Scientist: A tryptophan sits in a loop at this site, offering both a broad ring and a hydrogen bond donor. It belongs to our target, a probable F420-dependent enzyme of the PPOX class from Nocardia.

The target sequence is: MALTLQERQEFLAQPHIGALAVAVAPDRAPLNVPIWYQYEPGGELWILTGVESVKLRRLRDAGRFSLMAQVLEPTVRYVTAEGPITRVEPMTDAMHREMAARYLPPDKVDPYLKFAESHGDQVAVFMRPEKWLSADLGDLSELG

The starting minibinder is: MSEDEAVKQLAQILVDFNSGSIDLDSFNALINLILELEKKYKNGSEKLIDKLEEKKSNASSEEKKEYIEELIEFLKEFSK

Predicted structure:
């Protein structure tokens, strides 16, 4: 059962763990890794990655990416959004704090940011969602 | 998986993560695992710190010892 556009957007607006997928080469499987992402309904989806990362190189080469998120509660659902990369910008302190505050309890944000400072320069990679795939597979407790 | 197995595996992953090419999304994946450990097990963070102290004492280089010490200091603050 597919979700509506509004339901898909609201789903990704929650801080689920994303699965990033990026095309690599015709004879290679896509790069596929877990990732934190930010998304607000109607806006662009963005991720953070290191300036020297393999992920950034693959993102630049592909010019687009796909992000999927999934939950098992209260129902089994997934949403995928994909589209072109629209911009790549240096990560600001505000972007980093925004992403951390999305996924972490308030009292863990500052310790995380302090430790994360040692991980080198990062960029924000923005994508415009153009194609969606979704399903709500219902409550697992009703399978039986 | 038992708490002891989860702690052992996560401690090893954290120690092995120490490389010069760490990017932010890989670090965030480890943060998610730490949060899951804390959620599932009452004393998970304390046991994780204890295991990391053990791995620090067995580390083969001063650089590795320093990295593990930074992890321990981070976890003490993060897991309060």

How do they meet?

Colleague: Binder helix 2 runs past that tryptophan, the target's W36, and its Y112, while helix 4 lies against the target's F115 and K108. These structures and outcomes are all model predictions, so experiments might show something different.

Scientist: What happens with the binder edits L71H and K80Y?

Colleague: Predicted affinity falls sharply. L71, in helix 4, has no lasting target contact, and the terminal K80 only grazes the target's D107. The variant cannot be placed reliably. Perhaps histidine disturbs the binder's own packing, but the contacts don't explain it.

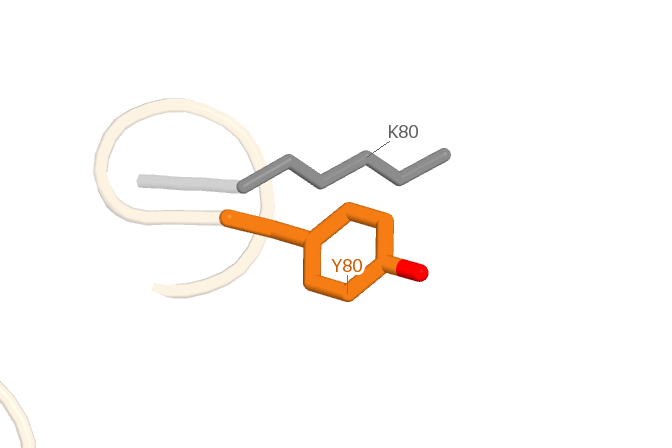
K80Y, with no target residue close enough to draw; close-ups show old side chains in gray, new ones in orange and target residues in blue. Here and below, any dashes link polar atoms that lie close in one sampled model; the discussion ignores those that don't recur across predictions.

Scientist: And D23Q, D25E and F27M, around the start of helix 2?

Colleague: They are expected to hurt. Q23 trades a salt bridge with the target's K55 for a hydrogen bond, though E25 keeps its own bridge. M27 hardly reaches the target's F115, where phenylalanine rested. Losing a charge pair and a ring contact could both matter.

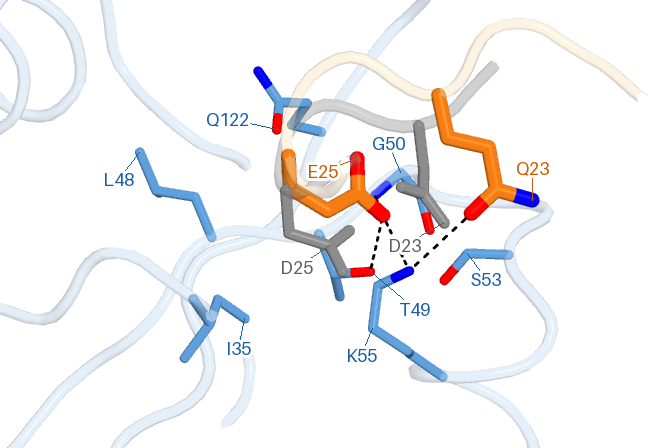
D25E and D23Q near the target's T49, G50 and K55.

Scientist: How about F27Y, with L71V and F78V in helix 4?

Colleague: Computed binding goes down a long way. Y27 loses the target's F115. V78 retains a backbone hydrogen bond to the target's K108 but no longer nestles against it or L104, probably because valine is too short. V71, like the leucine, makes no stable target contact.

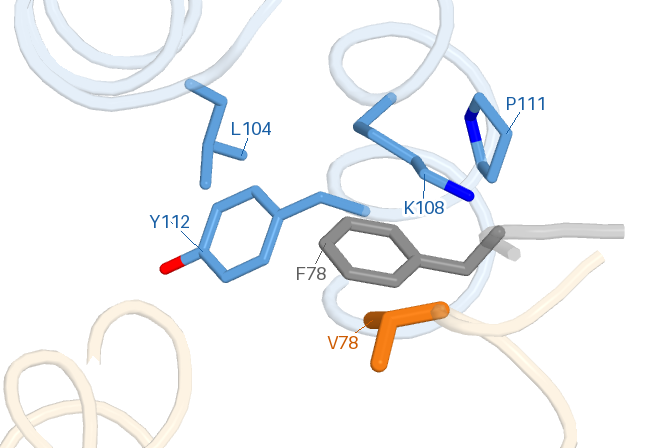
F78V beside the target's L104, K108, P111 and Y112.

Scientist: What about F27L, N32Y and L35F, all in helix 2?

Colleague: Predicted affinity falls. L27 and F35 actually touch more of the target, but Y32 gives up asparagine's hydrogen bond to the target's W36 and its contact with I17. Extra nonpolar contact may not repay a lost polar bond.

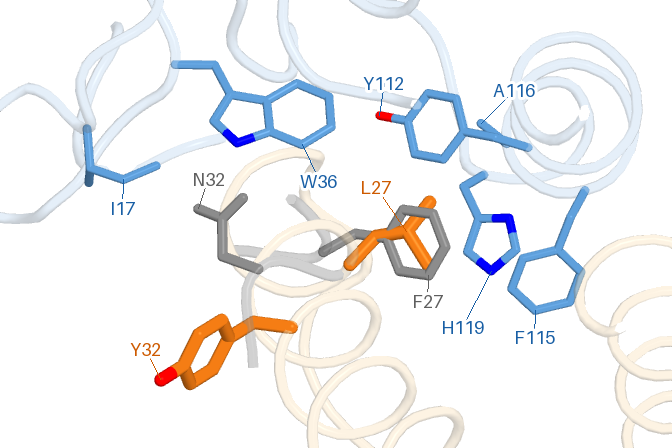
F27L and N32Y with the target's I17, W36, Y112 and F115.

Scientist: Suppose we take L71Q and F78Y.

Colleague: That pair is expected to hurt badly. Y78 still touches the target's K108 but loses the backbone bond and the contact with L104. Its hydroxyl may suit that greasy patch poorly, or Q71, which makes no lasting target contact, may unsettle the fold.

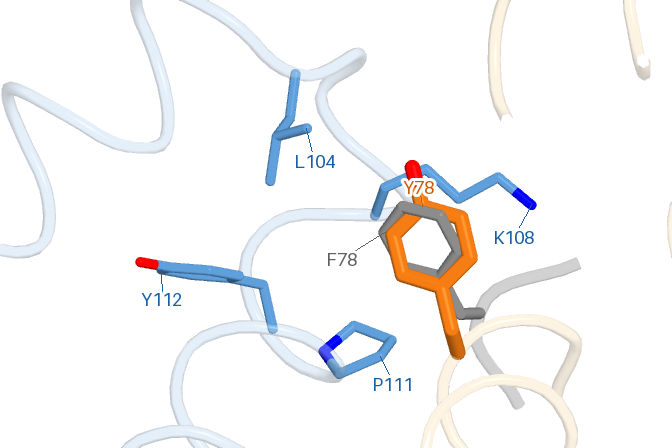
F78Y near the target's L104 and K108.

Scientist: What do I31R and E38Y do in helix 2?

Colleague: Computed binding goes down steeply, and no dependable arrangement emerges. I31 lay against the target's W36 and Y112, where burying a charge would probably be costly. Tyrosine also cannot replace E38's salt bridge to the target's K108.

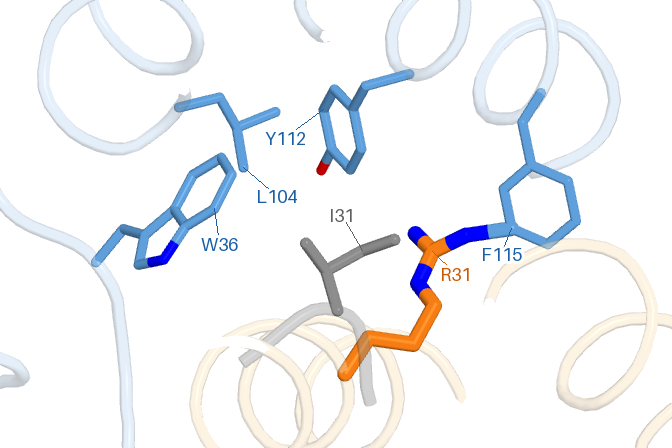
I31R by the target's W36, L104, Y112 and F115.

Scientist: And exchanging side chains, with F27I and I31F?

Colleague: There is a large fall in predicted affinity. F31 reaches the target's Y112 and F115 but leaves W36, while I27 loses hold of F115. The ring seemingly cannot do the same job one helical turn away.

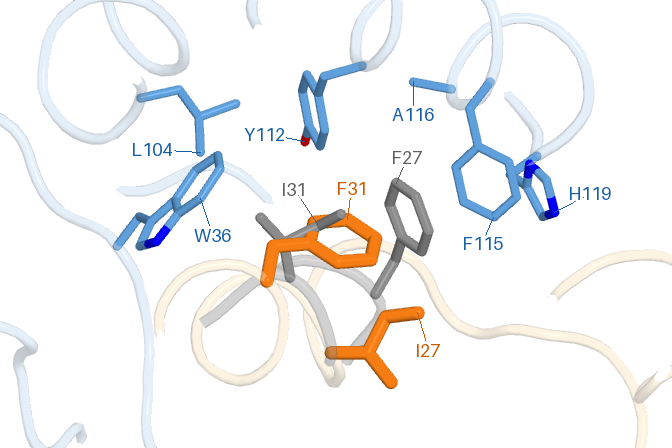
I31F and F27I with the target's W36, Y112 and F115.

Scientist: What comes of D23H, L24T and L35W?

Colleague: Together they are expected to hurt greatly. H23 abandons the salt bridge with the target's K55 and touches H119. L24 sat among the target's Y112, A116 and Q122, whereas the smaller, polar threonine merely brushes other residues. W35 adds the target's L104 and P105, apparently too little compensation.

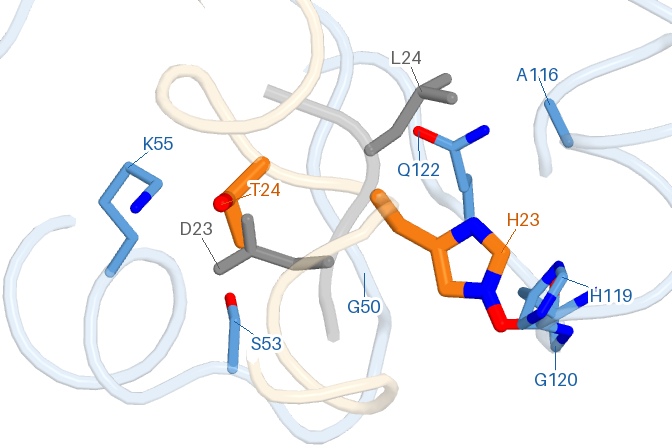
D23H and L24T near the target's K55, A116, H119 and Q122.

Scientist: How do A29I in helix 2 and E77D in helix 4 fare?

Colleague: Predicted affinity rises, making this the best design so far. Alanine scarcely reached the target's P34, while isoleucine meets I17, P34 and I35, plausibly filling a vacant nonpolar patch. D77 also settles against the target's P111, so neither edit gets sole credit.

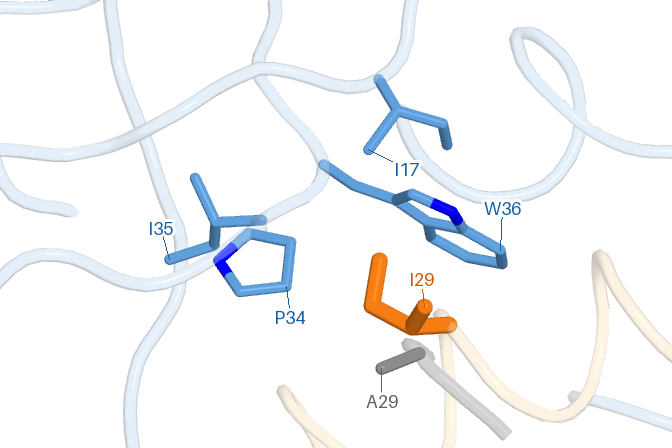
A29I with the target's I17, P34, I35 and W36.

Scientist: On that design, what about I22M, I31V and K42P?

Colleague: Computed binding goes up, and these carry forward too. M22, in a loop, adds the target's F115 to its contact with H119. V31 keeps the target's Y112 but releases W36, so a smaller side chain is tolerated. P42, another loop residue, stays clear of the target, as lysine did.

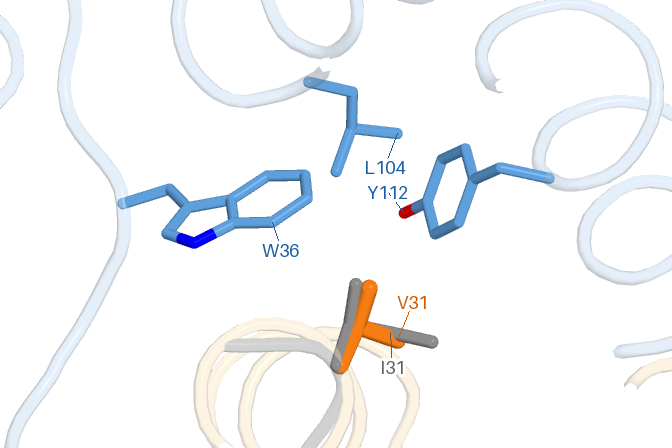
I31V beside the target's W36, L104 and Y112.

Scientist: And then N28L, V31I and E70V?

Colleague: Predicted affinity falls far below that of the best design so far. L28 still lies against the target's W36 and Y112 but cannot hydrogen bond to the tyrosine. V70, in helix 4, keeps the target's F115 but loses bonds to S118 and H119. I31 makes only glancing contact. The missing polar bonds are a likely cost.

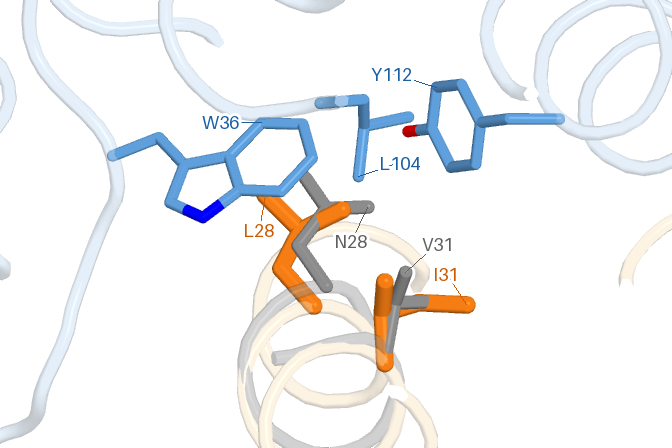
N28L and V31I near the target's W36, L104 and Y112.

Scientist: Where do L24I, L35Y and F78Y leave us?

Colleague: They are expected to hurt. I24 adds the target's Q122, and Y35 keeps P105 and K108. Y78, however, loses the target's L104 and Y112, again suggesting that the hydroxyl fits poorly.

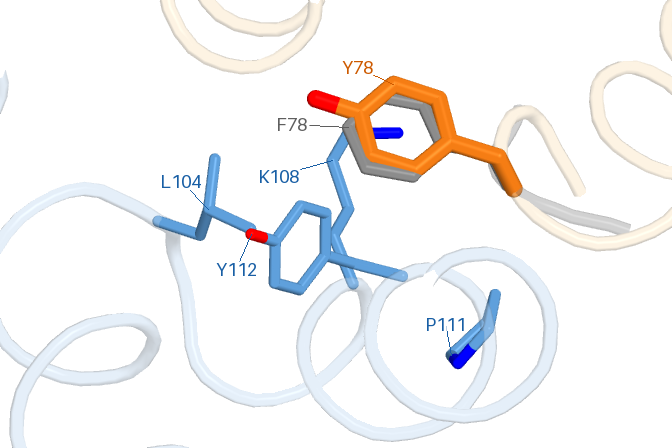
F78Y with the target's L104, K108, P111 and Y112.

Scientist: What about M1S at the terminus, F17L in helix 1 and L35V?

Colleague: Up goes computed binding, so this becomes the best design so far. Binder positions 1 and 17 have no sustained target contact before or after, and V35 holds the target's P105 and K108, as leucine did. Elsewhere, the binder's F27 gains the target's Y112, V31 gains L104, and N32 bonds to the backbone of Y103. Helix 2 may seat better, though which edit is responsible is unclear.

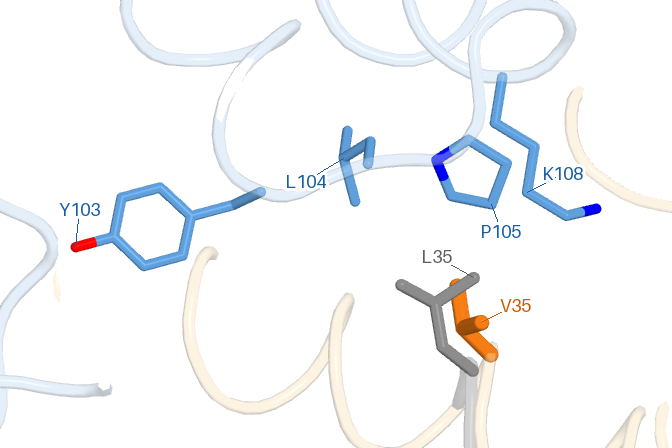
L35V by the target's Y103, L104, P105 and K108.

Scientist: From there, how do F27I, N28F and V31I do?

Colleague: Predicted affinity falls heavily. I27 loses the target's F115, F28 loses Y112 and its hydrogen bond, and I31 loses L104. The binder's N32 also sheds its hydrogen bonds, so the bulky ring may be pushing the helix out of place.

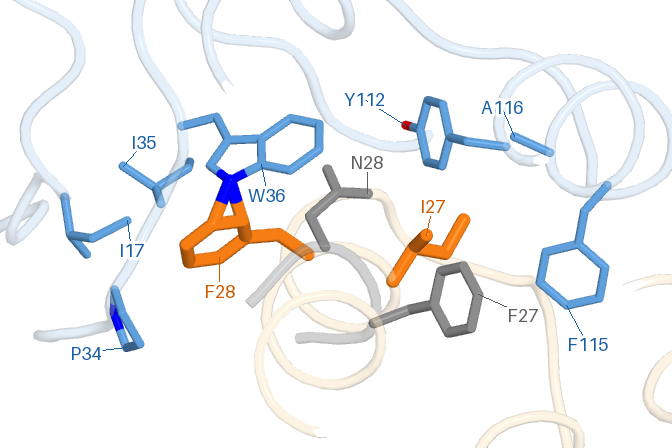
N28F and F27I with the target's W36, Y112 and F115.

Scientist: And V31M, N32W and F78Y?

Colleague: Expect those to hurt a great deal. M31 preserves valine's contacts, but W32 touches the target's I17 instead of bonding to W36 and Y103. Y78 lets go of the target's L104 and P111, and the binder's E38 loses its salt bridge. The larger rings probably disrupt a close fit.

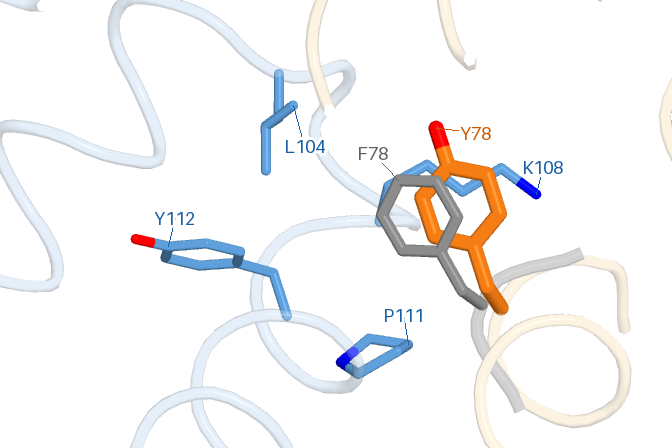
F78Y alongside the target's L104, K108 and P111.

Scientist: What of S21G in a loop, K51F in helix 3 and D77E?

Colleague: Computed binding is essentially unchanged, so the edits are not kept. Binder positions 21 and 51 remain off the interface, and either acid at 77 touches the target's P111. That hints that A29I mattered more than E77D earlier.

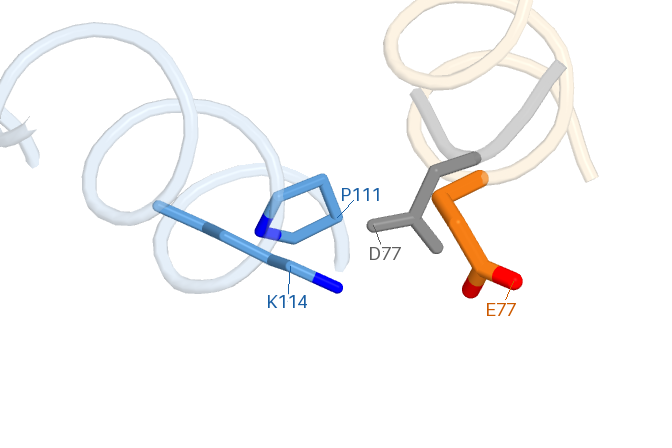
D77E near the target's P111 and K114.

Scientist: Which design comes out best overall?

Colleague: The one carrying M1S, F17L, I22M, A29I, I31V, L35V, K42P and E77D. Its predicted affinity is far above the start's, and its interface is modelled with confidence.

Its sequence is: SSEDEAVKQLAQILVDLNSGSMDLDSFNILVNLIVELEKKYPNGSEKLIDKLEEKKSNASSEEKKEYIEELIEFLKDFSK

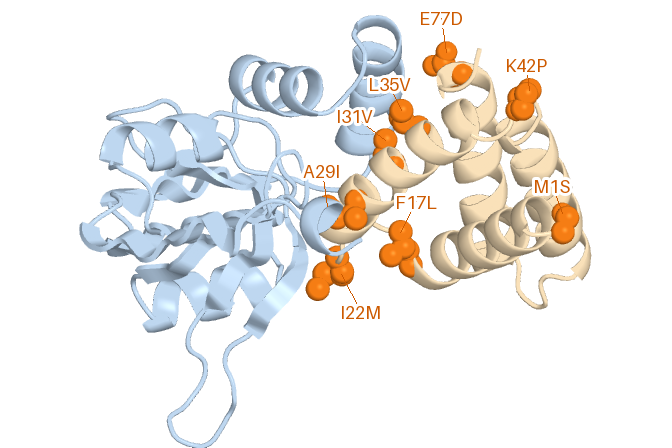
The final complex, with the target in pale blue, the binder in pale orange and side chains that differ from the start as orange spheres.

Scientist: So what does this target want from a binder?

Colleague: The predictions favor phenylalanine at binder positions 27 and 78, against the target's F115 and L104 respectively. They favor aliphatic side chains along helix 2: L24 by the target's A116, I29 on its I17, P34 and I35, and compact valines at 31 and 35. Among these, the binder's small amides N28 and N32 bond to the target's Y112 and W36. At the edges, the binder's D23 and D25 pair with the target's K55, E38 with K108, and E70 bonds to H119.

They disfavor large rings at binder positions 28 and 32, bulk or charge at 31, tyrosine at 78, replacing F27 or L71, and removing those edge acids. Every variant combines edits, so these preferences remain inferences.